Side-chain edits at the interface of a helical minibinder

The starting design is a 94-residue minibinder that lays its second and third helices against a helical surface of the target, a polymerase beta nucleotidyltransferase domain-containing protein from Bacillota.

Target sequence: MKSIETSEFKFKIYCFLEKAKEYCNIKFGYVFGSYSRGEETEKSDIDFAFMIEEGLSKVEEVFARGNLIELGKEIFKLDIDVVFLNQDTPLLKYEVIKDGTIIKDNEERAEFESLSIREYFDFKYYSDYYDECMLNYLRKSKGEKVNG

Starting design: PSYAELMRIKESAARRVKAKVDAVLDEMAVLIRQGRPKEEIRKTFERKAAAVYDAEVAELKRRYDLSEAELRIIYQALDQVFFDGFMQLKKMMN

In silico complex, binder last:
């Protein structure tokens, strides 16, 4: 059984999310990484990803993140990390959606996931296309100089 | 800017804000010795640190033509400095 499925861990998640309200308004969130995949070791951090309400300045987000990390460390007695999904990070968003476990939900999550998946596949399509173009160019350059 | 130039801008900005954050922490040490409430000290640090952050970002945007992606790289470095400063403040108040 994954640590995150135990009653003890779920209670700690509840406590964490309730106390987190002091620092920011979390719309929805996930545990991701090794804890979500059931691959955690005693040395593993617990990785949280949150979508927060707009309104914090950039530096206020830094302080909110720092406060959440310290709060989580106190509650879980483990190192934790926190990332905010508000940033434009298609790869991170996809990894969180693919392997993450929802710990707080709201009506905006479904649209967020749909858009993030589309962004990822658009990114992947262009990335794969450019990689294939580069490989084709290198093959032509090695073979001969025909049609520049 | 080139990648090398961006890294130099980032590192220089991080050094400047670290020095200023350290100065703010010195000011907080005075408030701590005076016995001021912890919540007041934290809010004062956050306000002063925010001013340092905003001033640095504004100066960088004035001096350099930086893309959104380039700014994100710099923000990550600045965020680490301010995070470290915030954590140091919490240690000082314990």
């Amino acid at each position: 059984m994954k640590s995150i499925e135990t009653s003890e861990f779920k209670f700690k998640i509840y406590c964490f999310l309730e106390k987190a309200k002091e620092y920011c308004n979390i719309k929805f969130g996930y545990v991701f990484g090794s804890y979500s995949r059931g691959e955690e070791t005693e040395k593993s951090d617990i990785d949280f990803a949150f979508m927060i309400e707009e309104g914090l300045s950039k530096v206020e987000e830094v302080f909110a993140r720092g406060n959440l990390i310290e709060l989580g460390k106190e509650i879980f007695k483990l190192d934790i990390d926190v990332v905010f999904l508000n940033q434009d990070t298609p790869l991170l968003k996809y990894e969180v959606i693919k392997d993450g476990t929802i710990i707080k939900d709201n009506e905006e999550r479904a649209e967020f996931e749909s858009l993030s998946i589309r962004e990822y596949f658009d990114f992947k399509y262009y990335s794969d296309y450019y990689d294939e173009c580069m490989l084709n160019y290198l093959r032509k350059s090695k073979g001969e100089k025909v049609n520049g | 800017p080139s990648y090398a130039e961006l890294m130099r801008i980032k590192e220089s900005a991080a050094r400047r804000v670290k020095a200023k954050v350290d100065a703010v922490l010195d000011e907080m040490a005075v408030l701590i010795r005076q016995g001021r409430p912890k919540e007041e000290i934290r809010k004062t640090f956050e306000r002063k640190a925010a001013a340092v952050y905003d001033a640095e970002v504004a100066e960088l945007k004035r001096r350099y033509d930086l893309s959104e992606a380039e700014l994100r790289i710099i923000y990550q470095a600045l965020d680490q400095v301010f995070f470290d400063g915030f954590m140091q403040l919490k240690k000082m108040m314990n």

From helix 2 of the binder, Phe45, Glu46 and Ala49 gather around target Phe63, while Tyr53 meets target Lys58 and Val59. Along helix 3, Tyr75, Asp79, Phe82, Phe83, Phe86 and Met87 follow the target from Lys58 to Glu70, and Lys90 forms a hydrogen bond with target Asn67. Every structure and outcome here comes from computation, and none from experiment. Each design is built on, and compared with, the best one so far, called the working design.

1. With Asp79 to Leu, the binder is expected to bind far more tightly. On helix 3, the aspartate touches only target Val62, whereas leucine also reaches Lys58 and Val59, although binder Tyr53 loses contact with Lys58. The valines and the hydrocarbon stem of the lysine probably suit a nonpolar partner better than a carboxylate, which is costly to remove from water. The edit is carried forward.

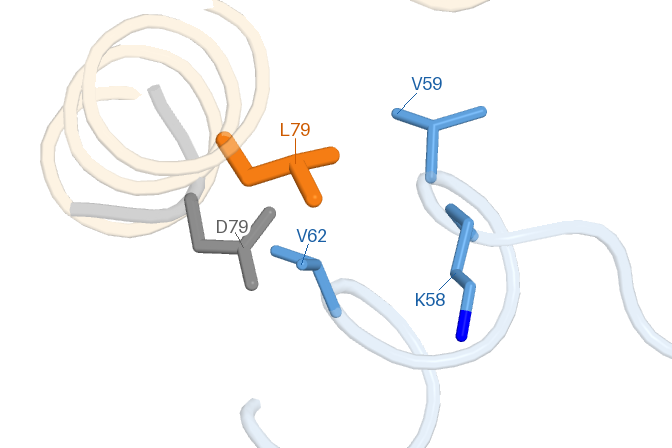
Asp79 to Leu beside target Lys58, Val59 and Val62, with the old side chain in gray, the new one in orange and target residues in blue. Dashes in these pictures mark polar contacts in a single prediction; some don't hold up in repeat predictions, and the text doesn't count them.

2. The variant combining Arg42 to Leu, Phe83 to Met and Phe86 to Val is predicted to lose much of the working design's binding strength. Beforehand, Arg42 forms a salt bridge with target Glu22, Phe83 rests on target Val62, Arg65 and Ile69, and Phe86 covers target Phe63, Gly66 and Asn67. Afterwards, the binder cannot be placed reliably. Removing both rings is a plausible cause, but the effects cannot be separated, and the edits are dropped.

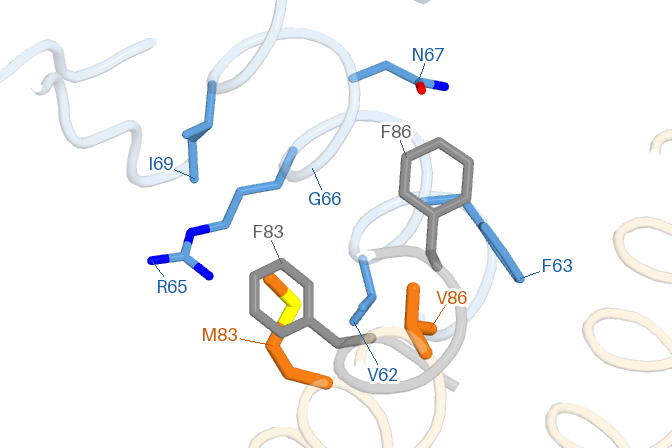
Phe83 to Met and Phe86 to Val, with target Val62, Phe63, Arg65, Gly66, Asn67 and Ile69.

3. Against the target, Ala50 to Thr, Phe83 to Tyr and Phe86 to Arg make for a far worse predicted binder. Thr50 meets target Val59 and Glu60, where alanine only grazes Val59. Arg86 keeps the ring's neighbours and adds hydrogen bonds to target Asn67 and the Gly66 backbone, plus a salt bridge to Glu70. However, Tyr83 retains only target Val62, and binder Met87 and Lys90 lose their partners. The new polar bonds apparently fail to repay what is lost, and the working design stands.

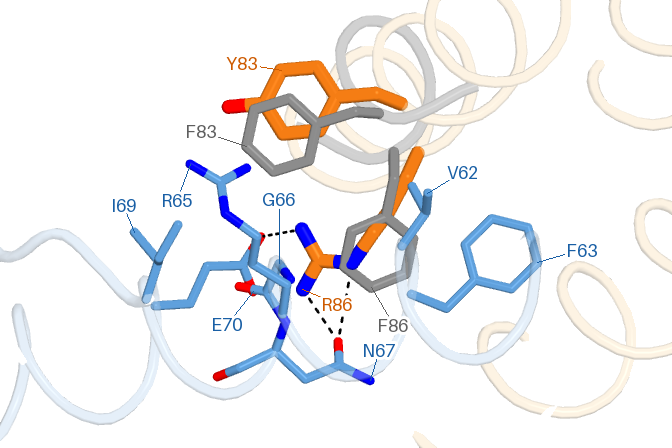
Phe86 to Arg and Phe83 to Tyr, with target residues including Val62, Gly66, Asn67 and Glu70.

4. With Arg42 to Asn and Met87 to Gln, binding is expected to be much weaker. Asn42 gives up the salt bridge to target Glu22 and only brushes Asn67. Gln87 loses the methionine's contact with target Glu70 and scarcely reaches Gly66. The contacts do not establish whether either loss causes so large a decline, and the pair is set aside.

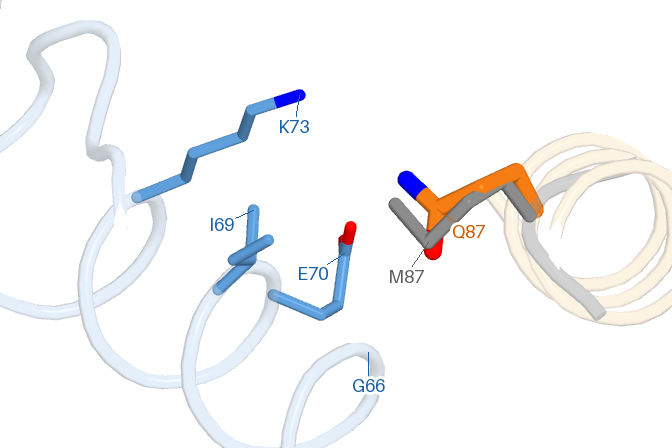
Met87 to Gln, with target Gly66, Ile69, Glu70 and Lys73.

5. The modelled interaction of the Glu46 to Trp variant loses a great deal of strength against the working design. From helix 2, the glutamate lies against target Phe63 and hydrogen bonds to Asn67; with tryptophan, no dependable arrangement of the complex emerges. The bulky indole probably cannot reproduce that combination of close fit and hydrogen bond acceptance. Glu46 stays.

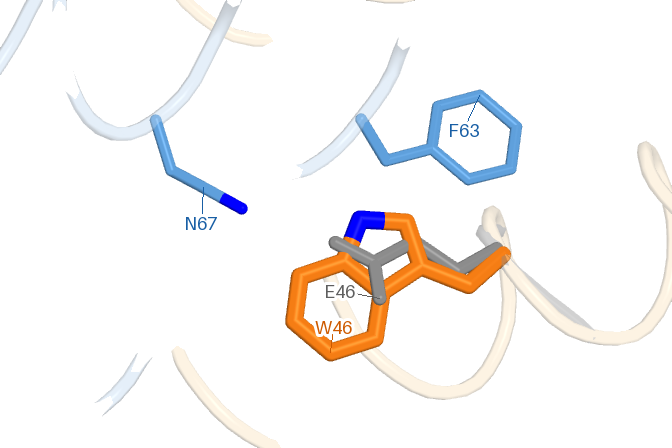
Glu46 to Trp, laid onto the earlier design's pose beside target Phe63 and Asn67.

6. Together, Phe83 to Arg, Phe86 to Leu and Met87 to Arg make for a much poorer binder in the prediction. Arg83 keeps only target Val62, Leu86 no longer reaches target Asn67, and Arg87 finds no lasting partner. A salt bridge appears between binder Lys43 and target Glu22, but seemingly cannot offset the thinner packing along helix 3. None of the edits is kept.

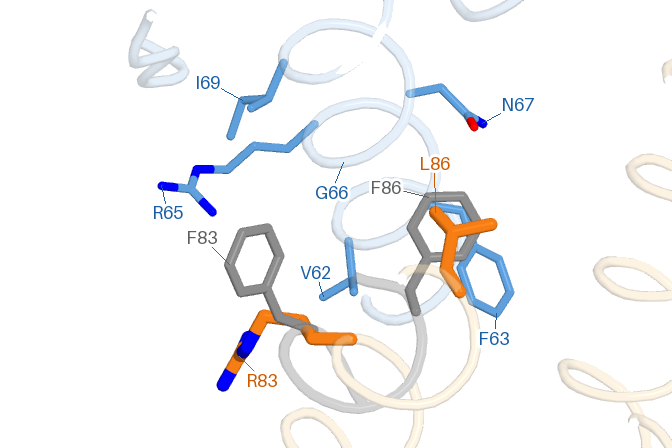
Phe86 to Leu and Phe83 to Arg, with target Val62, Phe63, Arg65, Gly66, Asn67 and Ile69.

7. With Phe82 to Leu, Met87 to Ser and Asn94 to Gln, the binder is expected to bind more tightly. Leu82 touches target Val59 and Phe63 just as the ring does. Ser87 relinquishes target Glu70, and the terminal residue 94 skims that glutamate both before and after. These contacts do not explain the gain, though they suggest that Met87 is dispensable. All three edits enter the working design.

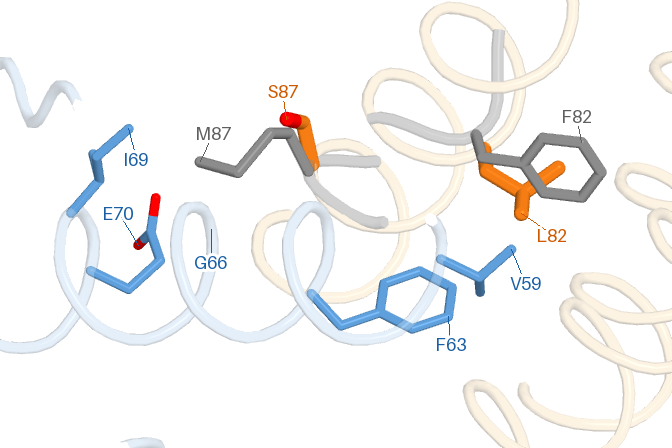
Phe82 to Leu and Met87 to Ser, with target Val59, Phe63, Gly66, Ile69 and Glu70.

8. The variant carrying Arg42 to Thr and Phe83 to Tyr keeps roughly the predicted strength of the working design. Thr42 loses the arginine's contacts with target Glu22 and Tyr23 and only grazes Asn67. Tyr83 holds target Val62 but leaves Arg65, Gly66 and Ile69. This tolerance suggests that the salt bridge matters little, and that design 3 suffers more from its other edits than from Tyr83. The working design is unchanged.

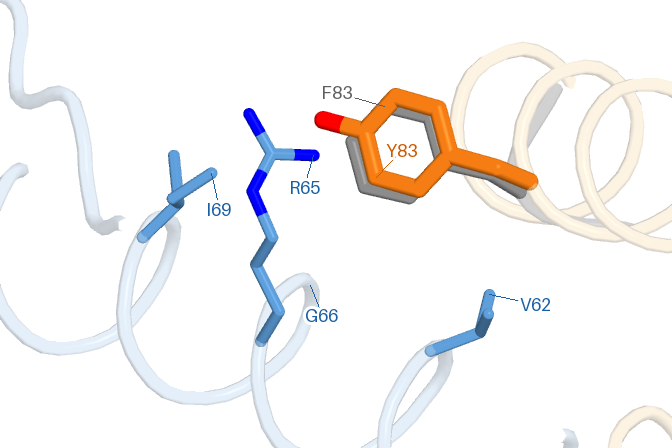
Phe83 to Tyr, with target Val62, Arg65, Gly66 and Ile69.

9. Against the target, Glu46 to Leu, Ala50 to Ile and Phe83 to Gln make for a far worse computed binder. Its position on the target becomes uncertain, so only the old contacts offer clues. Leucine cannot hydrogen bond to target Asn67, isoleucine may crowd target Val59, and glutamine removes the ring beside target Val62 and Ile69. Any of these could contribute, and all are discarded.

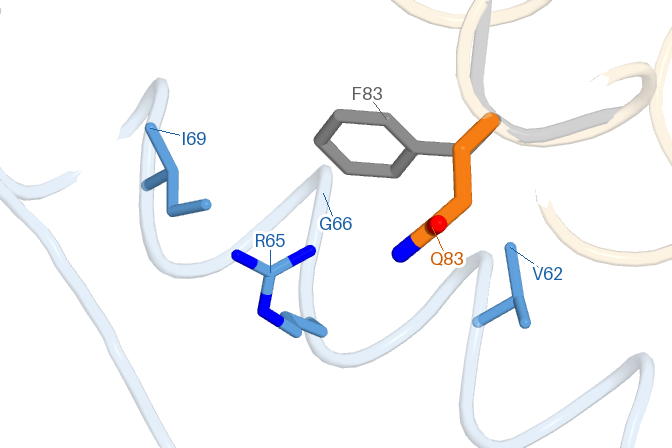
Phe83 to Gln, laid onto the earlier design's pose beside target Val62, Arg65, Gly66 and Ile69.

10. With Arg42 to Lys, Phe45 to Leu and Leu79 to Phe, the binder is expected to bind far less tightly. Each edit preserves charge or nonpolar character, yet the complex has no trustworthy placement. Lysine could in principle still pair with target Glu22, so shape is the likelier problem: Leu45 may cover target Phe63 less well, or Phe79 may overfill the space by target Val59 and Val62. The edits are not retained.

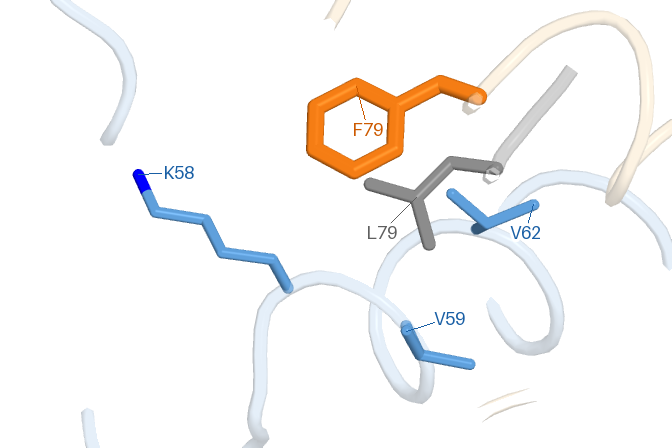
Leu79 to Phe, with target Lys58, Val59 and Val62.

11. The interaction made by the Tyr53 to Leu and Phe86 to Val variant weakens sharply in the prediction. Both smaller residues keep their target neighbours, Val59 for position 53 and Phe63, Gly66 and Asn67 for position 86. Binder Ser87 gains a hydrogen bond to target Glu70, while binder Phe45 loses target Phe63. Smaller side chains may bury less surface even when they touch the same residues. Both rings stay.

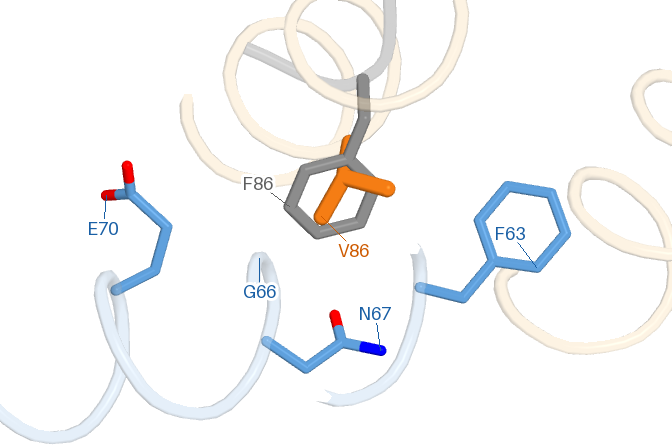
Phe86 to Val, with target Phe63, Gly66, Asn67 and Glu70.

12. Arg42 to Asn and Lys90 to Phe together make for a better predicted binder. Phe90 trades the lysine's hydrogen bond to target Asn67 for ring contact with that residue, and still meets Glu70. Asn42 leaves target Glu22 and Tyr23 for a faint touch on Asn67, and binder Leu82 loses target Phe63. The new ring may drive the gain, although it is not tested alone. Asn42 also appears in design 4, so its presence does not settle an outcome. Both edits are carried forward.

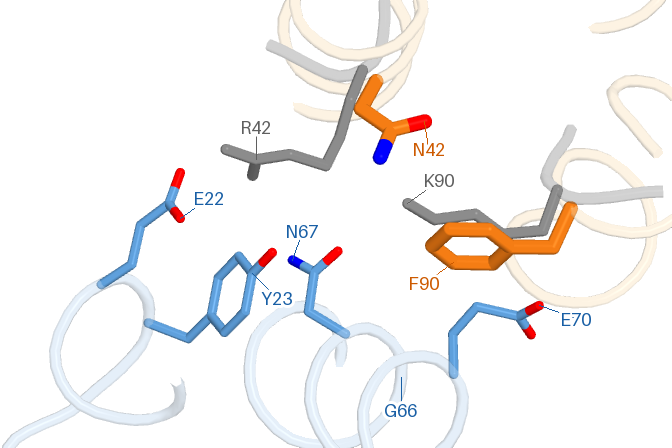
Lys90 to Phe and Arg42 to Asn, with target Glu22, Tyr23, Gly66, Asn67 and Glu70.

13. With Tyr53 to Gln, the binder is expected to hold the target far more weakly. The tyrosine on helix 2 leans on target Val59, whereas the glutamine variant cannot be positioned with confidence. A flexible amide is presumably a poor substitute for a broad ring against this nonpolar residue. Tyr53 is retained.

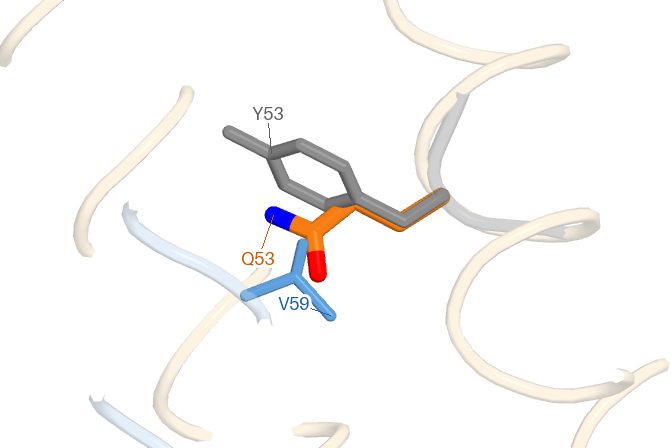
Tyr53 to Gln, laid onto the earlier design's pose beside target Val59.

14. The computed interaction of the Phe90 to Leu variant loses strength against the working design. Leucine keeps target Glu70 but misses Asn67, and binder Ala49 loses contact with target Phe63. This single edit suggests that the ring's reach and flat face matter beyond its nonpolar character. Phe90 remains.

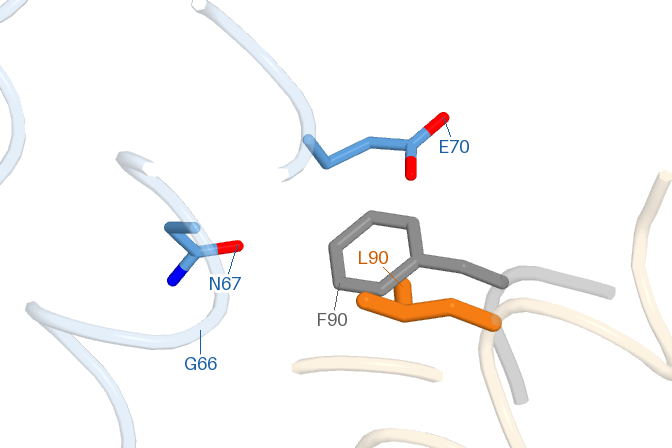
Phe90 to Leu, with target Gly66, Asn67 and Glu70.

15. Against the target, Lys10 to Arg and Glu46 to Phe make for a much worse predicted binder. No reliable complex results. Lys10, on helix 1, has no persistent target contact, so suspicion falls on replacing Glu46, whose hydrogen bond to target Asn67 a phenyl ring cannot supply. That reading agrees with design 5, and neither edit is kept.

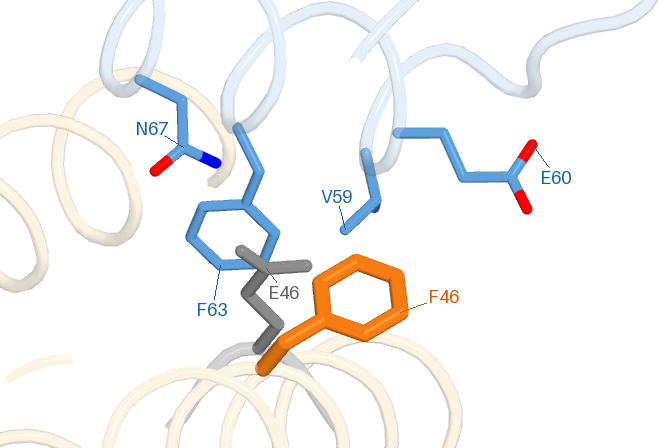
Glu46 to Phe, with target Val59, Glu60, Phe63 and Asn67.

The best overall is design 12, which has a confidently modelled interface and is predicted to bind far better than the start. It carries Arg42 to Asn, Asp79 to Leu, Phe82 to Leu, Met87 to Ser, Lys90 to Phe and Asn94 to Gln.

Final design: PSYAELMRIKESAARRVKAKVDAVLDEMAVLIRQGRPKEEINKTFERKAAAVYDAEVAELKRRYDLSEAELRIIYQALLQVLFDGFSQLFKMMQ

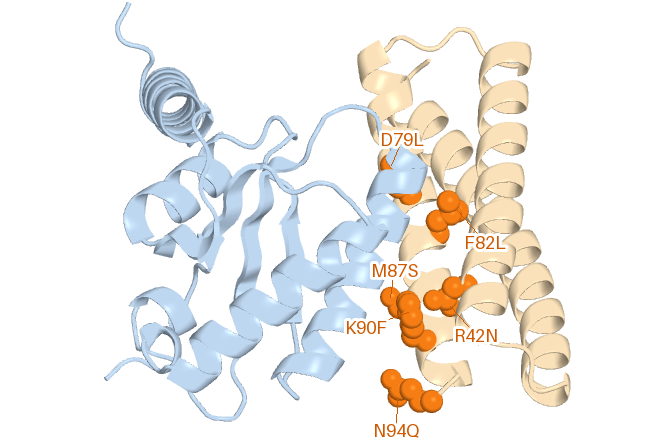
The whole final complex, with the target in pale blue, the binder in pale orange and side chains that differ from the start as orange spheres.

The predictions favor a binder that covers the target helix from Lys58 to Glu70 with well-fitted, largely nonpolar side chains. Single edits give the clearest support to binder Leu79 against target Val59 and Val62, Tyr53 against target Val59, Phe90 against target Asn67 and Glu70, and the polar Glu46, which hydrogen bonds to target Asn67. Combined edits suggest keeping phenylalanine at binder positions 45 and 86, around target Phe63, and an aromatic ring at 83. Leucine serves at 82, and neither Met87 nor a salt bridge from position 42 appears essential. The predictions disfavor a carboxylate at 79, large nonpolar residues at 46, and smaller or charged replacements for the rings at 53, 83, 86 and 90, even when new polar bonds accompany the change.